# A nanobody against RuvA

The target is the Holliday junction branch migration complex subunit RuvA from Magnetococcales.

Target sequence: MIAQLKGSLAAKHPDHVVMDVHGVGYRVFISLATYNELPTVGEACLLYTVTHVREDAFLLYGFHSESQRKVFNLLTSVNGIGTKLALAALSSHTPEALLTALSREDLTLLCTIPGVGKKTAQRMAMELKDKLGALPMAAPTTAIGAATMAANPAGLREEVASALLNLGYKPPQVDAALAKLFSAGEITDISVALKGALKLLAPA

Starting nanobody, numbered sequentially along the chain: QVQLVESGGALVQPGGSLRLSCAASGFTVSNRWMRWYRQAPGKEREWVAGMISWFDHISYEDSVKGRFTISRDDARNTVYLQMNSLKPEDTAVYYCNVAARGDYWGQGTQVTVSS

A model of the two together, with the target as the first chain:
């Protein structure tokens, strides 16, 4: 996955640029907000990128800031919101304005995005709440003290959970094993956490 | 079970300050989309402030911007609303909310701003 590109701007168009990185020209799709922040052709710049790989395509989407990229990823995570619509959202509104609109469920502001009608705006609001509500909660298993779980890094648990799901374990099994694992003590090493979780999931 | 319990509502004079607390149980506030709403007599409930923690994003309704501050204490699993320079139009029942499937609400705490 390409996370960023640092190079010189070989071509600049409202919907994409060509980034020259040591002789390699990368086509990078951008929003109008990013277009307006980028320098003139020939100058150095840095783009934060998102990589989409398909059977027949390798696509790069580029942003002038990490906040722009974060909101792009959030929007494209919603069913029915593609990359074109996410770029339109970031071309129409700042990341801060979009997050505020989502927080207050401002469907009127969301409908000002080109290509977003009432039905799409409702889906954005509903799907985002659903995705946030599905985030791992410290207490869903509730078998143990919350203070111990509050001390553990949330990123470590998510990383271990992702690994276990990729190995084919089902979400209820993973949640139960991680709740047990992190209730027994503080674990800060991913290798230790993975080994412990696999022991809890293993047949006797 | 998910519970939100607001406290700190009081009668206060214009220009005064209050801090509202929302104690959460059944989930951890640090990974959640936490919001404050208020409902004045005879009006619909309105959004006041929101905190999307994993984006480090905090936002406010225009009429309270610069006067109200949302914050949290992860050790106490509590969200706060610091309200300064209170005005009579801030009089309302204030509700804590967690954005989730089906939303969860507290029972509210009354704030009255009157001379």

Every structure and every change in binding here comes from prediction, with nothing measured.

## Around the CDR2 and CDR3 loops

What does S59R do to the interaction with the target? It is predicted to loosen it, and the variant cannot be placed reliably. The binder's small S59 rests against target T100, where a long, charged arginine may not fit.

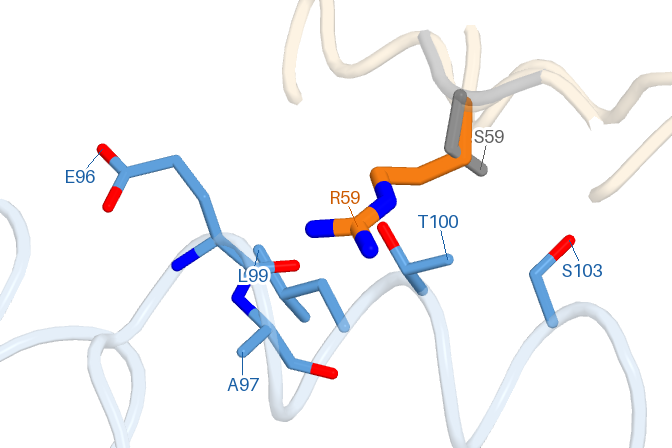
S59R on the earlier pose near target T100, with the old side chain gray, the new one orange and target residues blue. Each close-up shows one of several predicted models, with close polar atoms joined by dashes; the discussion ignores those that don't recur across predictions.

How does the R101G variant bind compared with the starting design? More weakly, by prediction, with no dependable pose. Glycine cannot make the salt bridge between the binder's CDR3 residue R101 and target D130, which may help hold this arrangement together.

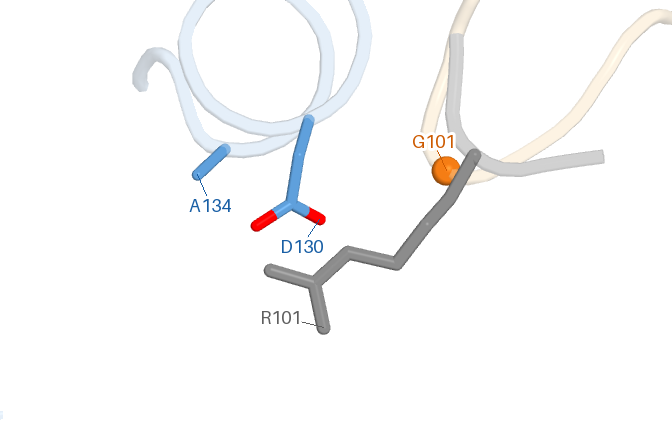
R101G on the earlier pose, with target D130 and A134.

Does F55R reduce the binder's hold on the target? Yes, the predicted hold is reduced, and the pose becomes uncertain. The binder's F55, in CDR2, lies against target K70, V71, L74 and L99. Arginine would bring a positive charge onto a largely nonpolar patch beside a lysine, probably a poor match.

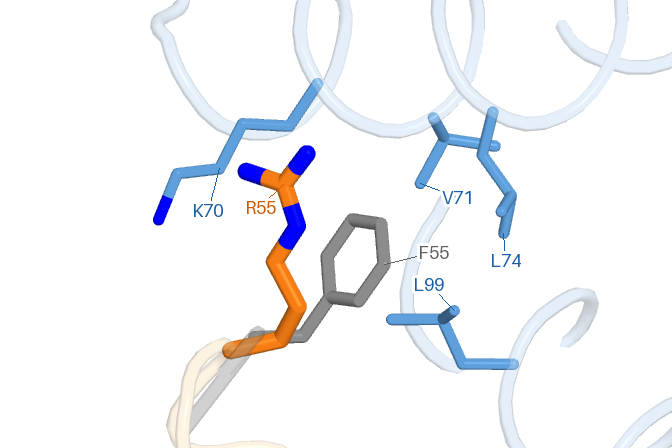
F55R on the earlier pose, with target K70, V71, L74 and L99.

Is binding impaired by A99V? No, it is predicted to improve, and this variant becomes the current lead. In CDR3, the binder's A99 only grazes target K129, whereas valine packs against it as the pose shifts. The extra methyl groups plausibly suit the hydrocarbon stem of the lysine.

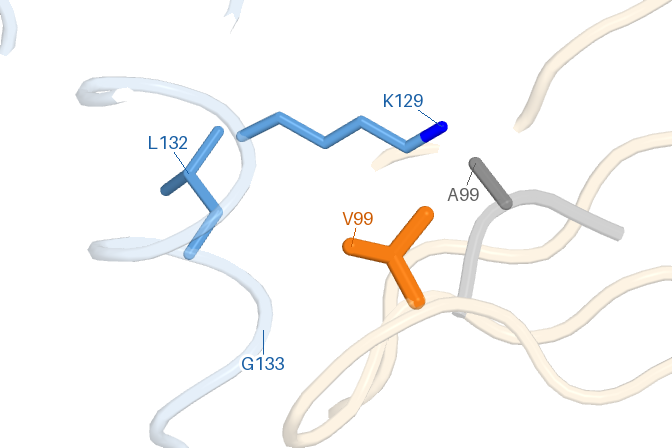
A99V with target K129, L132 and G133.

Is V99D harmful or helpful to the complex? Very harmful in the prediction, which finds no trustworthy pose, so valine stays. Aspartate might seem a natural partner for target K129, but this binder position appears to need nonpolar packing, and shielding a charge from water is costly.

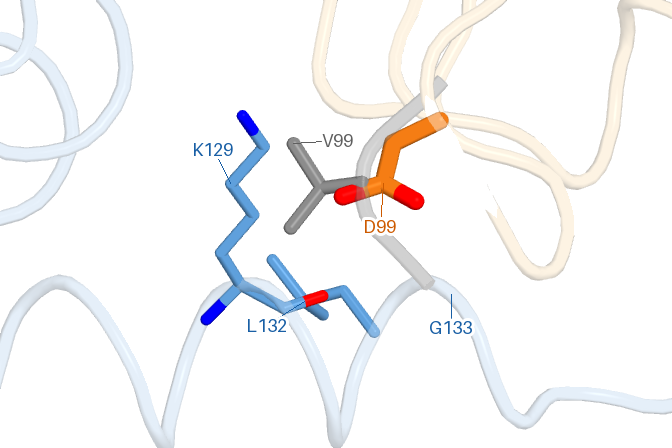
V99D with target K129, L132 and G133.

## Where CDR1 and CDR2 meet the target

Is W33F positive, negative or null for affinity? Strongly positive, by prediction, and it joins A99V in the current lead. In CDR1, the binder's W33 touches target L102, S103, K129 and L132 and hydrogen-bonds to S103. Phenylalanine gives up that bond and packs against S103 and L132 in a shifted pose. These contacts alone do not explain the gain, though the smaller ring may let the surfaces settle together better.

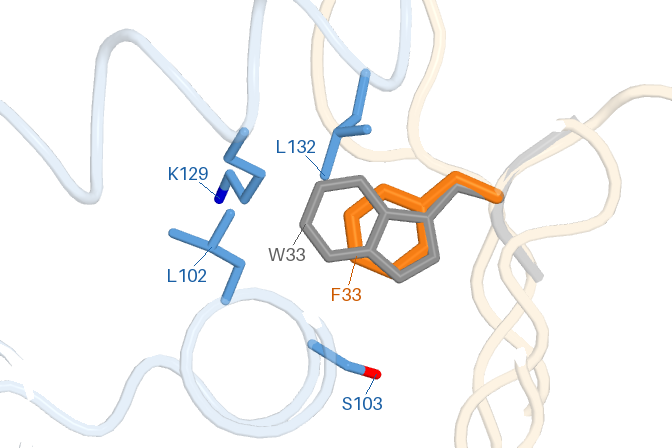
W33F, the old binder overlaid on the new pose, with target L102, S103, K129 and L132.

What does F55L do to the interaction? It loosens it greatly in the model. The binder's F55 now spans target K70, V71, L74, L99 and L132, while leucine reaches only K70 and L99. The pose moves, and the backbone of binder W54 loses a hydrogen bond to target K70. Being nonpolar is apparently not enough here without the breadth of the ring.

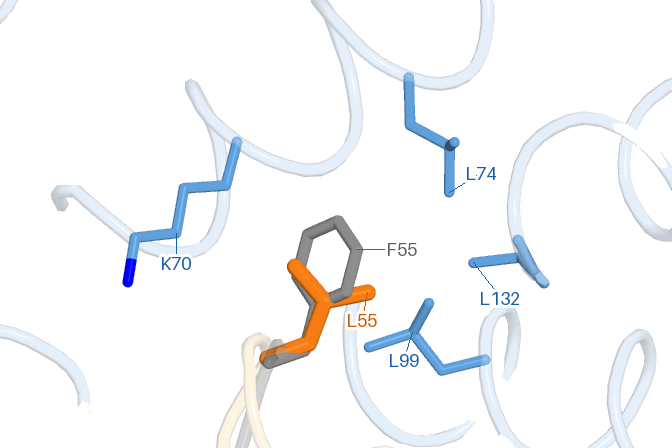
F55L, the old binder overlaid on the new pose, with target K70, L74, L99 and L132.

How does the R35N variant compare with the current lead? It is predicted to bind far more weakly, and its placement is uncertain. The binder's R35, in CDR1, hydrogen-bonds to the backbone of target S103 and forms a salt bridge with target E105. Short, neutral asparagine cannot supply that bridge, a loss that seems to outweigh any relief from repulsion by nearby target K129.

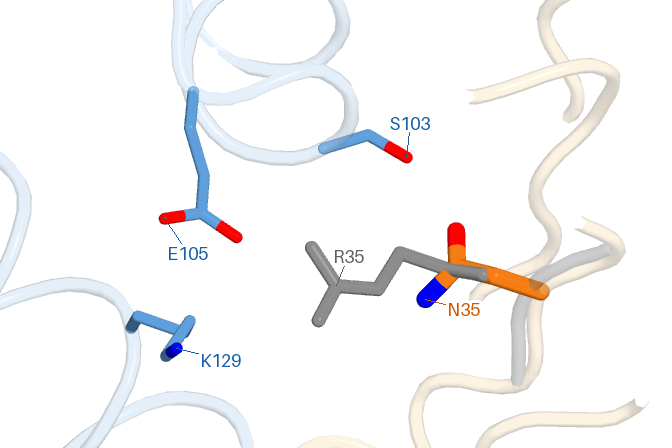
R35N on the earlier pose, with target S103, E105 and K129.

Does I52F weaken the hold on the target? Yes, the modelled hold is reduced. In CDR2, the binder's I52 sits against target L99 and L132; phenylalanine keeps L99 but trades L132 for S103. As the pose shifts, binder F55 also loses target L132, and binder F33 loses target S103. New contacts from binder F33, R35 and V99 do not compensate, suggesting that the ring disturbs a close fit.

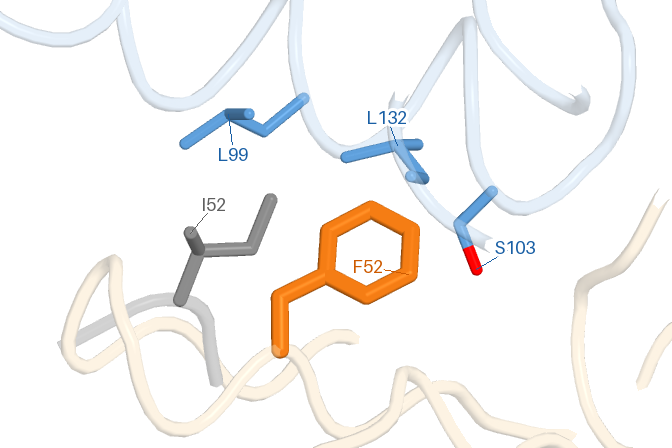
I52F with target L99, S103 and L132.

## The edges and center of the interface

Is binding impaired by R101G, now made in the current lead? No, it is predicted to strengthen, and the substitution is carried forward alongside A99V and W33F. The binder's R101 no longer has its salt bridge to target D130, and neither it nor glycine makes a lasting target contact. The benefit looks indirect: the pose shifts, binder R32 pairs with target D175, and binder W54 packs against target P136 and M137. A substitution that costs in one background can pay in another.

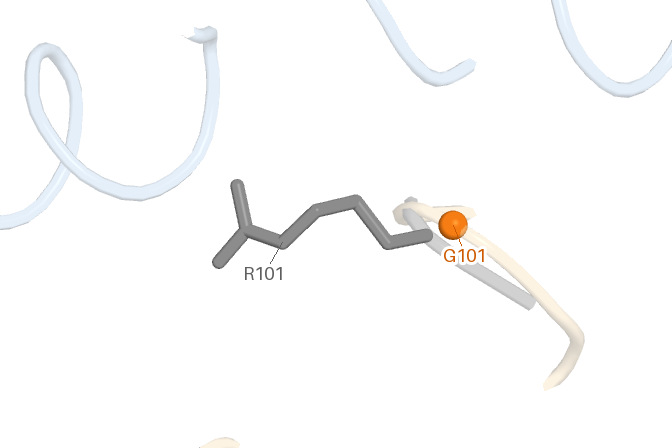
R101G, the old binder overlaid on the new pose, with no target residue close enough to draw.

Is F33L harmful or helpful? Harmful, the prediction says. The binder's F33 by now touches target S103, K129 and L132. Leucine keeps S103 and L132 but misses K129, and binder W54 loses target M137. Binder T28, N31 and R32 gain contacts elsewhere, yet these apparently cannot replace the fit of the flat ring.

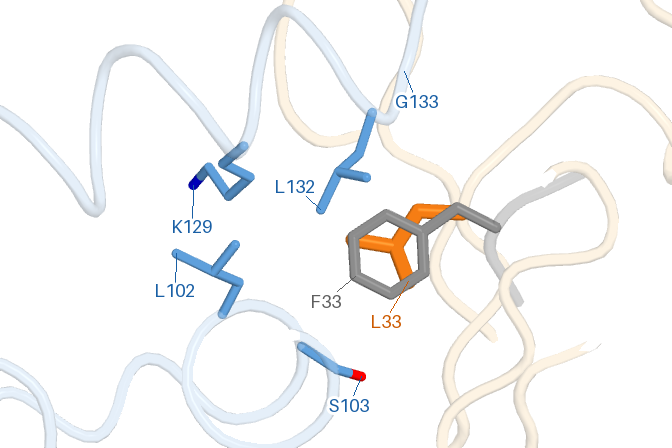
F33L with target L102, S103, K129, L132 and G133.

Does S53A rate as positive, negative or null for affinity? Most likely null, by prediction, so the current lead keeps its serine. Neither side chain at this CDR2 position engages the target consistently. Binder R32 gains a hydrogen bond to the backbone of target G133, with no clear benefit.

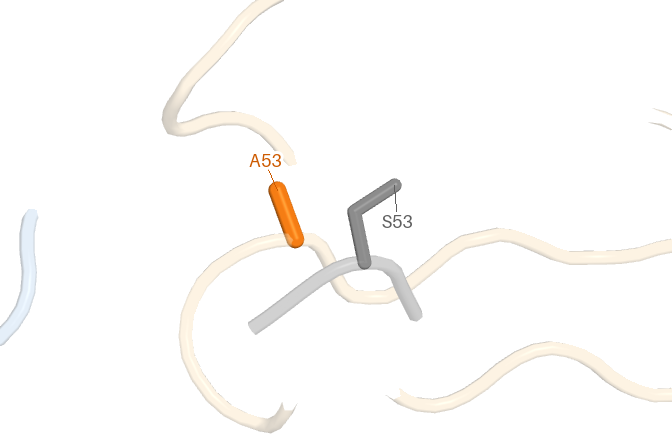
S53A, with no target residue close enough to draw.

What does I52W do to the interaction? It is predicted to loosen it sharply. Tryptophan keeps the isoleucine's contacts with target L99 and L132 and adds L74, but the pose shifts. Binder V99 trades target G133 for L132, binder F55 loses target L132, and binder W54 loses target P136. Binder D103 also approaches the like-charged target E105. The bulky ring seems to gain contact at its neighbors' expense.

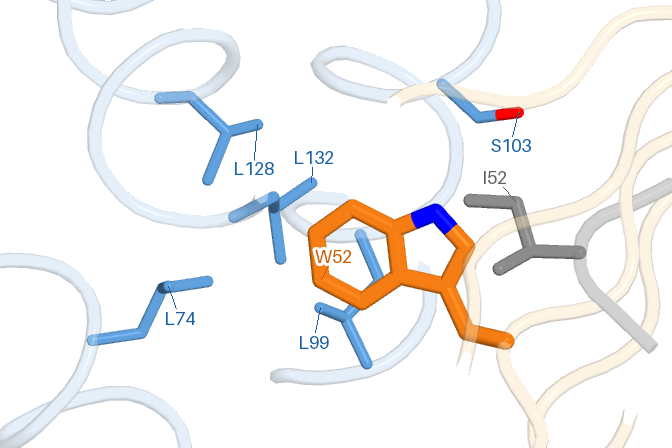
I52W with target L74, L99, S103, L128 and L132.

How does the I52V variant bind compared with the current lead? More weakly, in the model. One carbon smaller than isoleucine, valine loses target L99 and only brushes L132, while binder H57 stops packing against target T100. Since the larger rings also fare worse, this position seems to need a closely matched size.

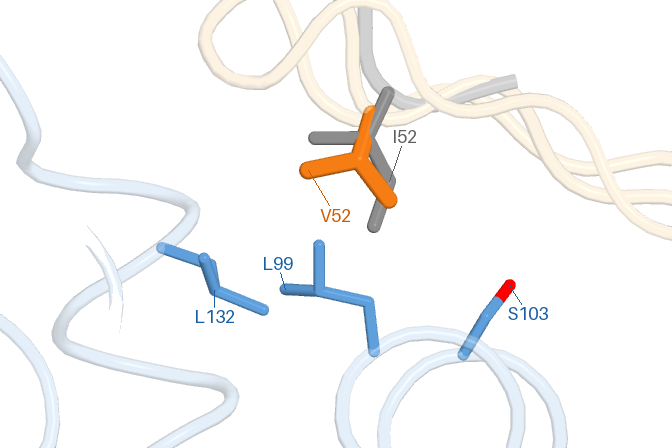
I52V with target L99, S103 and L132.

Does F33T reduce the binder's hold? Yes, the predicted hold is much reduced. Threonine hydrogen-bonds to the backbone of target L132 but gives up the ring's packing against target S103, K129 and L132. Binder W47 also loses its hydrogen bond to target S103, and binder F55 loses target L132. One polar bond appears a poor exchange for that nonpolar surface.

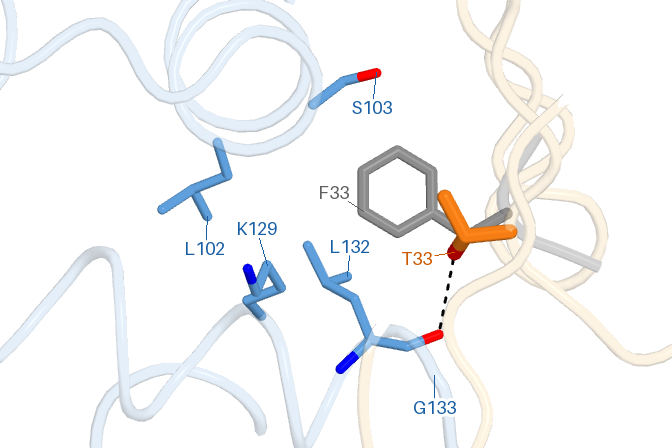
F33T with target L102, S103, K129, L132 and G133.

Is binding impaired by D103Q? Yes, according to the prediction. The binder's D103, in CDR3, forms a salt bridge with target K129, while neutral glutamine only skims target K129 and E105. Binder R32 also loses its bridge to target D175, and binder W54 loses target P136 and M137. The charge pair may therefore steady the wider interface.

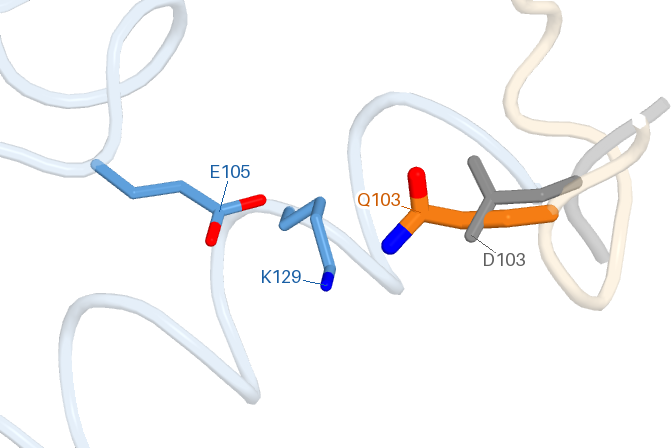
D103Q with target E105 and K129.

## What RuvA wants from a binder

The best design carries W33F+A99V+R101G and is predicted to bind far better than the starting nanobody, with a confidently modelled interface.

Final sequence: QVQLVESGGALVQPGGSLRLSCAASGFTVSNRFMRWYRQAPGKEREWVAGMISWFDHISYEDSVKGRFTISRDDARNTVYLQMNSLKPEDTAVYYCNVVAGGDYWGQGTQVTVSS

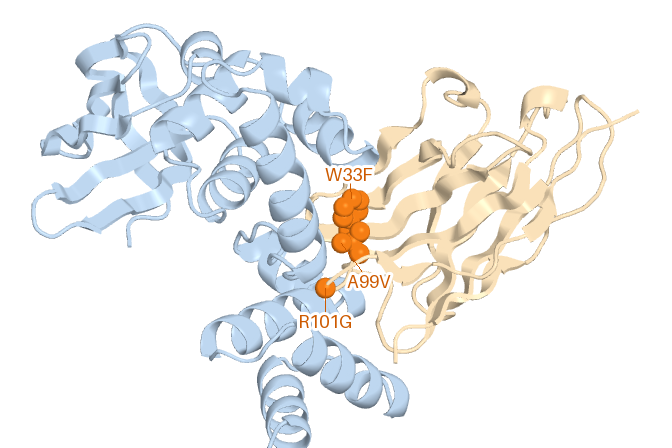
The whole final complex, with the target pale blue, the binder pale orange and the side chains that differ from the start as orange spheres.

The predictions favor a closely fitted nonpolar center: binder F33, I52 and F55 all meet target L132, and the last two also cover target L99. Phenylalanine is the best residue tried at binder positions 33 and 55, isoleucine at 52, and valine at 99, against target K129 and G133.

Around that center, they favor complementary charges, with binder R35 facing target E105 and binder D103 facing target K129. Binder W47, W54, H57 and R32 add packing, hydrogen bonds and a salt bridge, although no step tests them directly. Serine is preferred to arginine at binder position 59, position 53 accepts serine or alanine, and glycine helps at 101 in the background where arginine has no partner.

The predictions argue against placing charge at binder positions 55 or 99, shrinking F33 or F55, resizing I52, and neutralizing R35 or D103. Above all, they favor side chains that fit with their neighbors over those that add contacts of their own while displacing others.